Biochemist: The target is a bacterial nitroreductase domain-containing protein: MPLIVAVQDPATVRQLSHMNAQVIGNDSDPYYGAPTVLVILAERSRRTYLLDGAAVMTTLVNAAHAVGLGSCWIHRAKEMFESEEGKALLQKWGIEGDYEGIGQVILGYPAGPAPEPAPRKENYVIRV

The starting design is a 63-residue minibinder: MVPTKKELKELKKLARKLGGLEFIAYAAKLLMNLGFSSVEIIILITFVLSGADDDDIIEFFSN

Predicted complex (target, then binder):
Amino acid sequence: MPLIVAVQDPATVRQLSHMNAQVIGNDSDPYYGAPTVLVILAERSRRTYLLDGAAVMTTLVNAAHAVGLGSCWIHRAKEMFESEEGKALLQKWGIEGDYEGIGQVILGYPAGPAPEPAPRKENYVIRV
Amino acid sequence: MVPTKKELKELKKLARKLGGLEFIAYAAKLLMNLGFSSVEIIILITFVLSGADDDDIIEFFSN
């Protein structure tokens, strides 16, 4: 099972936000001021670790909808936790082993109208 | 708040009976009524559907 790290300490949330933005050289807040960040990590030794991590991410987003909490899937977790700062943070959290950052789910950002879904690719469902 | 082993057993039984999205909707309501916070509910539902071990779940919520 992938690891879920629940981060609600504001200083740690700001640290993660900065690390994420630095992956692309950005100085904006990719978490949009969200107070809670769930970090999903999966152990590379499991053959299905990427699929397992994505399933956890999807479940978290669906569960957030069910409780009426705003959520968003945030990318760049792999790069964050490959950095020296990211490795130090895993060590501080007592996470040992070969874990890859799968993604992050931010929770509780201000509710607005649901974003319009991206247009679907034509014929993305094929009946056989 | 820390789920009991009895509560985890019941949640896992419901998850098998209802399936993913139906379970999520029902369990969210149930856990709100039991006093779990929104963030706790999200994580707990995810652990149950992902097949996390009961002792690991309890450990997580105990910290």

Where do they meet?

Structural biologist: The binder's second and third helices lie against a largely nonpolar surface: the target helix carrying Thr59 to Val67, strand residues including Ile4, Leu38 and Leu107, and Met1 at the chain's start. All structures and binding outcomes here are computed, not measured.

Biochemist: What does S50W do? Binder Ser50, on the third helix, touches target Met1.

Structural biologist: Predicted binding is stronger, so the edit is kept. Tryptophan retains Met1, reaches target Asp52, Ala55 and Val56, and hydrogen-bonds to Thr59. That probably outweighs binder Leu49 losing contact with Thr59.

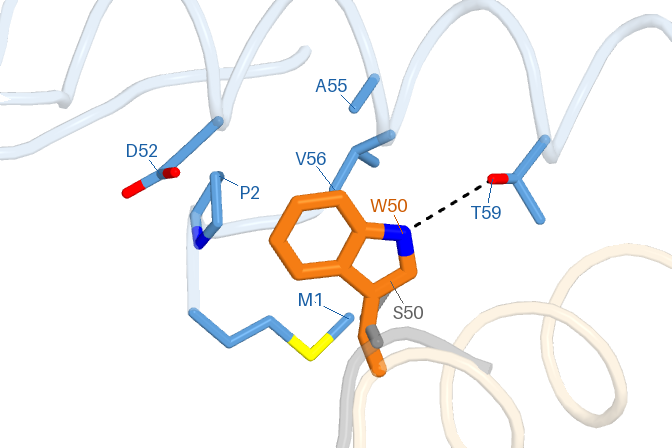
S50W, with the old side chain gray, the new one orange and target residues blue, including Met1, Val56 and Thr59. In every panel, a dashed line is a polar contact in that particular model; only those that persist from model to model count as bonds in the text.

Biochemist: A turn away, binder Thr46 rests against target Thr59 and Leu60. What about T46V?

Structural biologist: It is predicted to be harmful. Valine keeps those contacts and adds target Ile4, but binder Trp50 loses its hydrogen bond to Thr59, which may explain the cost.

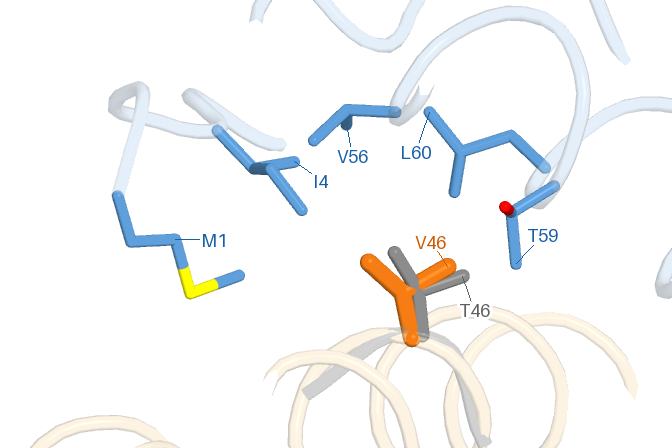
T46V beside target Ile4, Thr59 and Leu60.

Biochemist: And T46F, replacing the same threonine with an aromatic residue?

Structural biologist: Predicted binding is much weaker, and Thr46 stays. No reliable arrangement of the complex emerges, so I can only infer that the ring is too large for this spot.

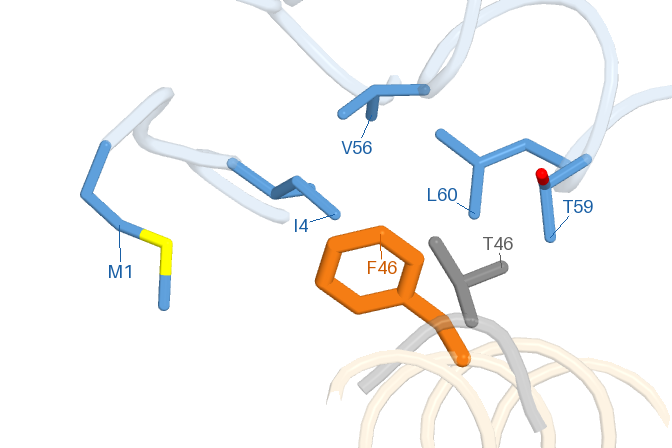
T46F with target Val56, Thr59 and Leu60.

Biochemist: Binder Phe60, on the fourth helix, just grazes target Ile4 and Ala6. How does F60I fare?

Structural biologist: This variant has weaker predicted binding and is set aside. Isoleucine makes no lasting target contact. Binder Ser38 gains target Leu69, but binder Val39 and Ile43 lose their hold on the target's strands. The ring may help position the third helix.

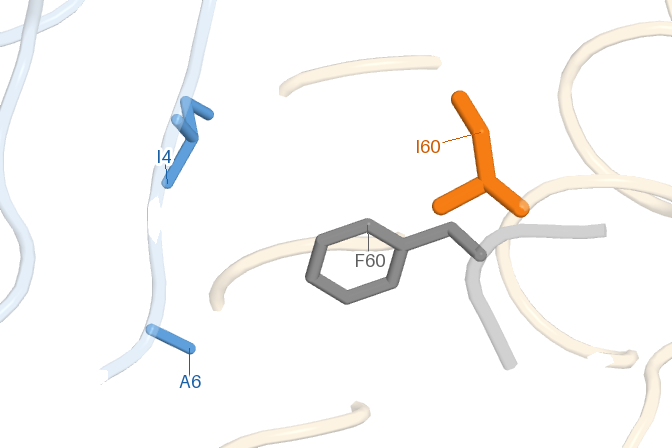
F60I near target Ile4 and Ala6.

Biochemist: Binder Ser38, early in the third helix, touches target Val67. What happens with S38W?

Structural biologist: The edit is predicted to be very harmful and is dropped. The binder cannot be placed with confidence, leaving no contacts to interpret. Perhaps the broad, rigid indole finds no room here.

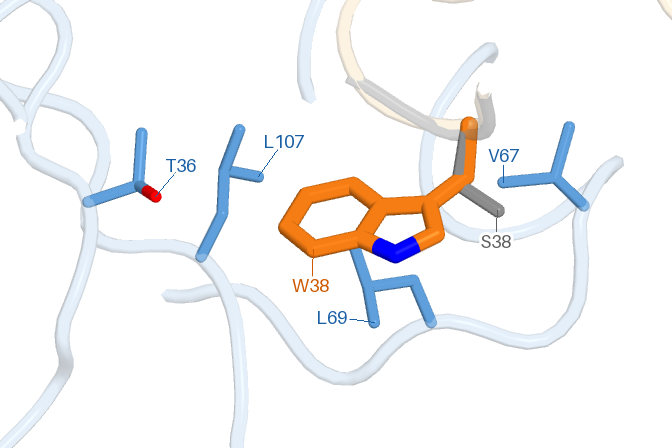
S38W with target Thr36, Val67, Leu69 and Leu107.

Biochemist: What about F47I? In the best design so far, Phe47 on the third helix lies against target Met1.

Structural biologist: It is predicted to be harmless, though without benefit, so Phe47 remains. Isoleucine also meets Met1, suggesting that this contact needs no aromatic ring.

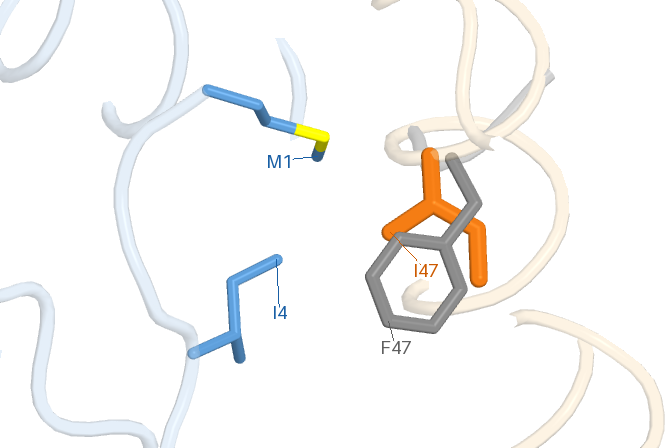
F47I beside target Met1 and Ile4.

Biochemist: Back at binder Ser38, next to target Val67, what does S38K do?

Structural biologist: It strengthens predicted binding, and Lys38 joins Trp50 in the best design so far. Lysine lies along target Val67 and Leu69 and hydrogen-bonds to the Val67 backbone. Its flexible chain probably suits the end of this target helix, covering nonpolar side chains while bringing an amino group to a carbonyl oxygen.

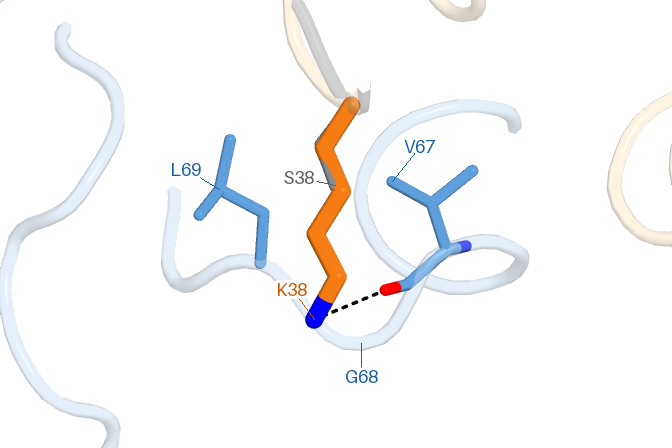
S38K with target Val67, Gly68 and Leu69.

Biochemist: And F47M, where the binder's phenylalanine meets target Met1?

Structural biologist: Predicted binding is about the same, so the edit is not adopted. Methionine keeps the Met1 contact, while binder Ile45 loses target Ala63. Position 47 seems to accept various nonpolar shapes.

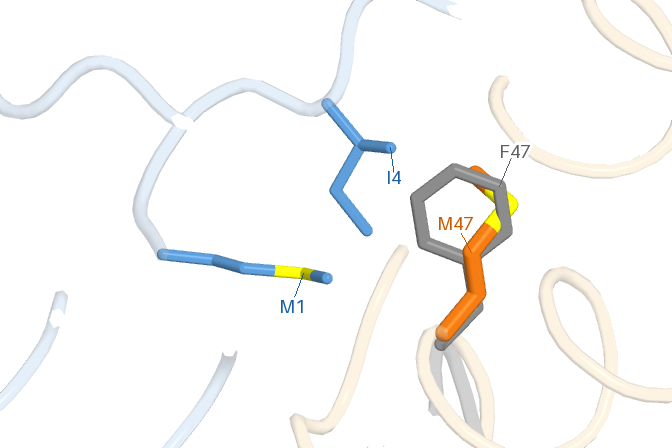
F47M beside target Met1 and Ile4.

Biochemist: Binder Trp50 covers target Met1, Asp52, Ala55 and Val56 and hydrogen-bonds to Thr59. What comes of W50H?

Structural biologist: It is predicted to be very helpful, and His50 is carried forward with Lys38. Histidine gives up Asp52 but keeps the other contacts and the hydrogen bond, and now also packs against Thr59. Binder Thr46 gains target Ile4. The smaller ring may let the helix settle more snugly while still supplying a polar nitrogen.

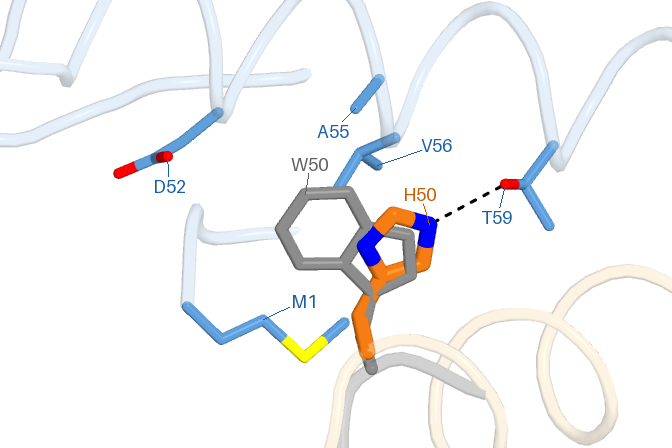
W50H among target Met1, Asp52, Ala55, Val56 and Thr59.

Biochemist: F60Y adds a hydroxyl to the binder ring that brushes target Ile4 and Ala6. Does that matter?

Structural biologist: It leaves predicted binding essentially unchanged, and Phe60 stays. Tyrosine hydrogen-bonds to the backbone of target Ile4, but that bond may only repay the cost of taking the partners away from water.

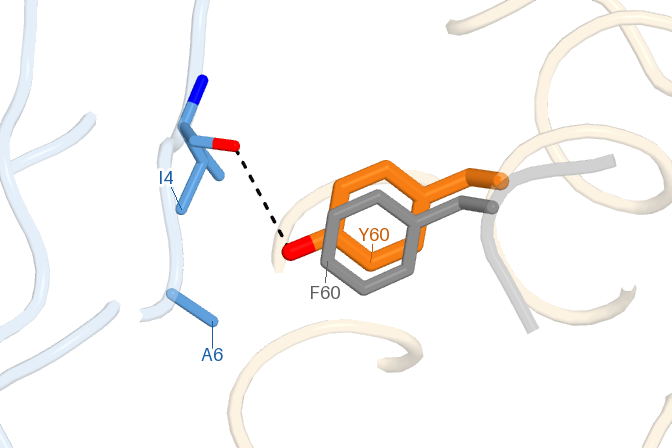
F60Y near target Ile4 and Ala6.

Biochemist: What about H50E? Binder His50 touches target Met1, Ala55, Val56 and Thr59, with a hydrogen bond to that threonine.

Structural biologist: Predicted binding is weaker, so histidine is retained. Glutamate keeps only Met1 and Val56, and binder Thr46 loses target Ile4. Losing the Thr59 bond and placing a charge beside nonpolar residues could both contribute.

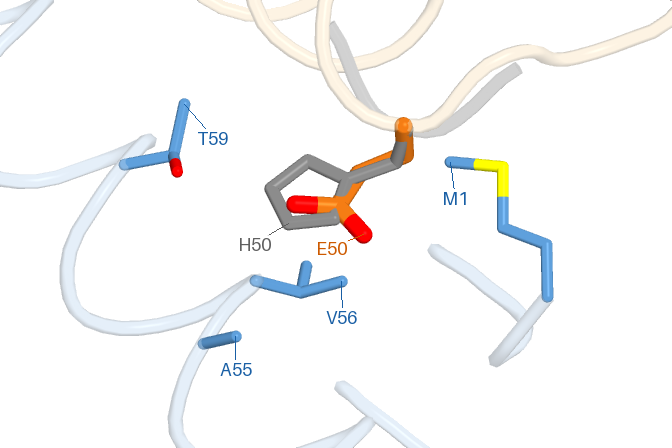
H50E among target Met1, Ala55, Val56 and Thr59.

Biochemist: Binder Met32, on the second helix, has no persistent target contact in the best design so far. How does M32V do?

Structural biologist: The prediction is neutral, and Met32 remains. Valine makes no lasting contact either, which fits a peripheral position. Binder Thr46 loses target Ile4 here too, so that contact alone seems to matter little.

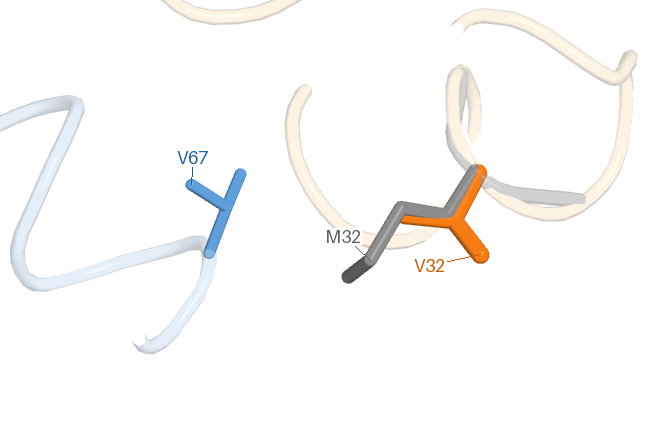
M32V near target Val67.

Biochemist: Binder Lys38 touches target Val67 and Leu69 and bonds to the Val67 backbone. What does K38I do?

Structural biologist: Predicted binding becomes far weaker, so lysine stays. Isoleucine still touches both residues but cannot make the hydrogen bond, which is the likeliest cause. Elsewhere, binder Met32 gains target Val67 and binder Thr46 loses target Ile4.

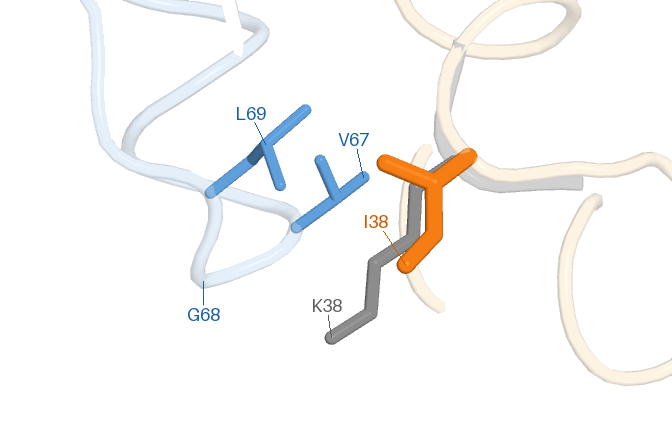
K38I with target Val67, Gly68 and Leu69.

Biochemist: On the second helix, binder Ala28 sits against target Ala66. What about A28M?

Structural biologist: That is predicted to be harmful, and alanine is kept. Methionine holds Ala66 and reaches target Val67, as binder Met32 now does, but binder Ile24 loses target Asn62 and binder Thr46 loses target Ile4. The longer side chain may nudge the helices apart.

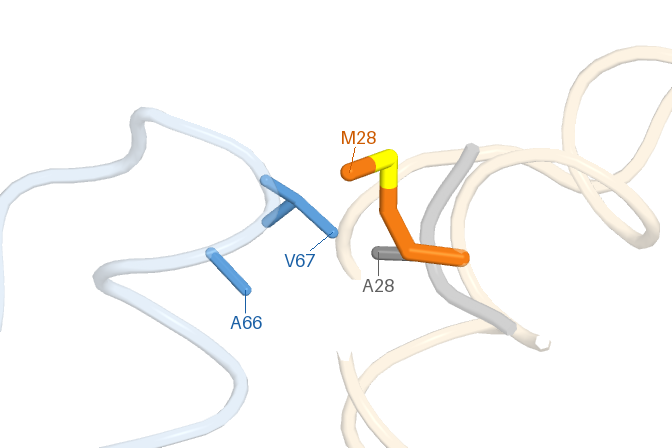
A28M beside target Ala66 and Val67.

Biochemist: Returning to binder His50, with its packing and hydrogen bond at target Thr59, how does H50I fare?

Structural biologist: Predicted binding is much weaker, and the variant is set aside. Isoleucine touches only target Met1 and Val56. Binder Leu49 regains Thr59, but binder Phe47 loses Met1 and binder Thr46 loses target Ile4. Nonpolar packing apparently cannot replace the hydrogen-bonding ring.

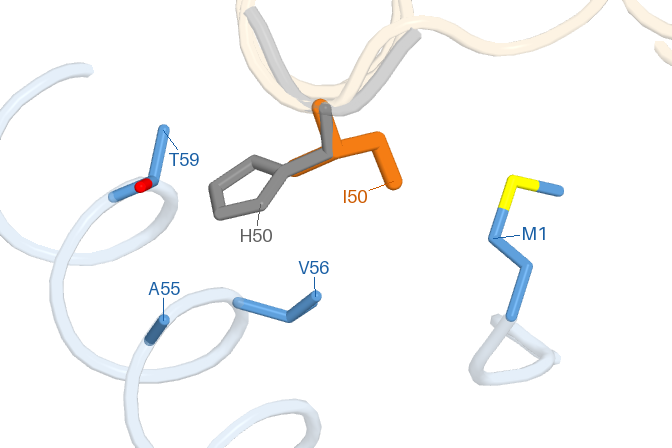
H50I among target Met1, Ala55, Val56 and Thr59.

Biochemist: And H50V, a smaller replacement for the same histidine?

Structural biologist: It too is predicted to be very harmful, so His50 stays. Valine reaches only target Met1, with the same shifts at binder Leu49 and Thr46. It probably lacks both the reach and the polar atom needed to engage target Thr59.

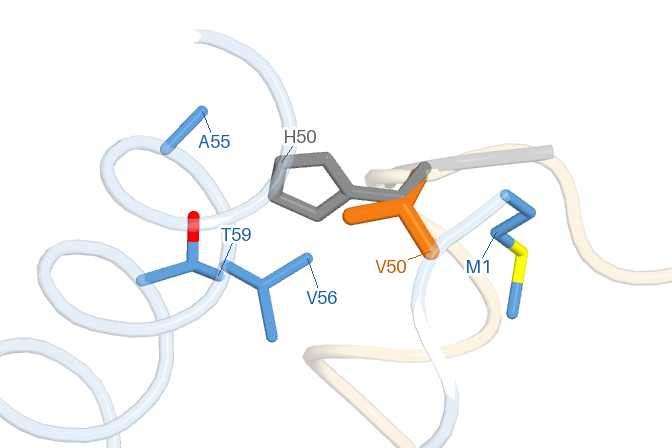
H50V among target Met1, Ala55, Val56 and Thr59.

Biochemist: Binder Ile42, on the third helix, contacts target Leu60, Ala63, Ala64, Val67, Leu69 and Leu107. What does I42L do?

Structural biologist: It greatly weakens predicted binding, and isoleucine remains. Leucine keeps Ala63, Ala64 and Leu107 but loses Leu60, Val67 and Leu69. These side chains are isomers, so the pocket seems sensitive to where the chain branches.

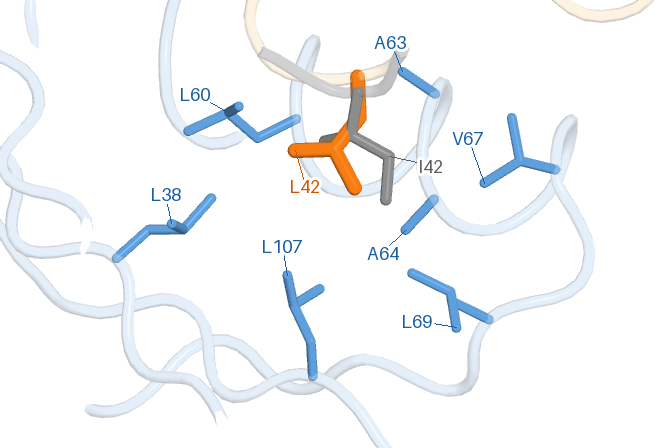
I42L among target Leu60, Ala63, Ala64, Val67, Leu69 and Leu107.

Biochemist: A turn along, binder Ile45 touches target Ala63. What about I45M?

Structural biologist: It is predicted to be harmless, with no gain to carry forward. Methionine still meets Ala63, although binder Ile24 loses that residue and binder Thr46 loses target Ile4. Either nonpolar side chain seems adequate here.

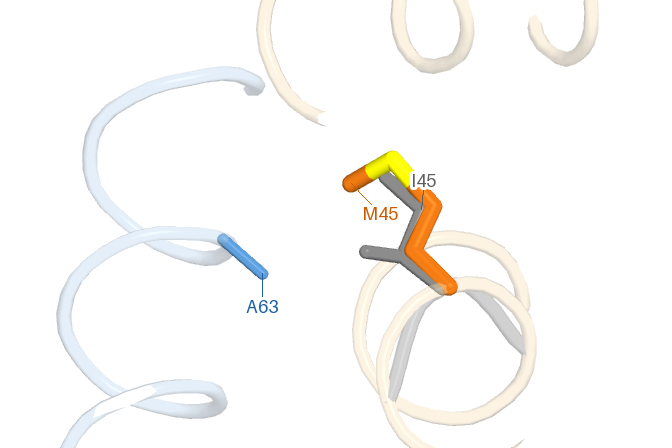
I45M beside target Ala63.

Biochemist: Which design comes out best overall?

Structural biologist: The one carrying S38K and S50H relative to the start, with much stronger predicted binding and a confidently modelled interface: MVPTKKELKELKKLARKLGGLEFIAYAAKLLMNLGFSKVEIIILITFVLHGADDDDIIEFFSN

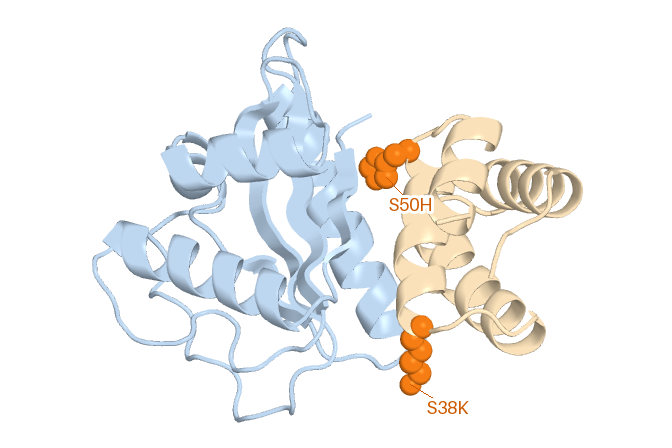
The final complex, with the target pale blue, the binder pale orange and the changed binder side chains, Lys38 and His50, as orange spheres.

Biochemist: So what does this target want from a binder?

Structural biologist: The predictions favor a mostly nonpolar helix face with a hydrogen bond near each end. Binder Ile42 fills the central pocket, and binder Val39 and Ile43 cover the target's strands. At binder position 50 they favor a compact polar ring, histidine, that packs against and bonds to target Thr59. At position 38 they favor lysine, which reaches the backbone of target Val67.

They also favor keeping binder Ala28 small, Thr46 as threonine and position 60 aromatic, while positions 32, 45 and 47 tolerate the nonpolar replacements tried. They argue against leucine at 42, tryptophan or isoleucine at 38, valine or phenylalanine at 46, and glutamate, isoleucine or valine at 50.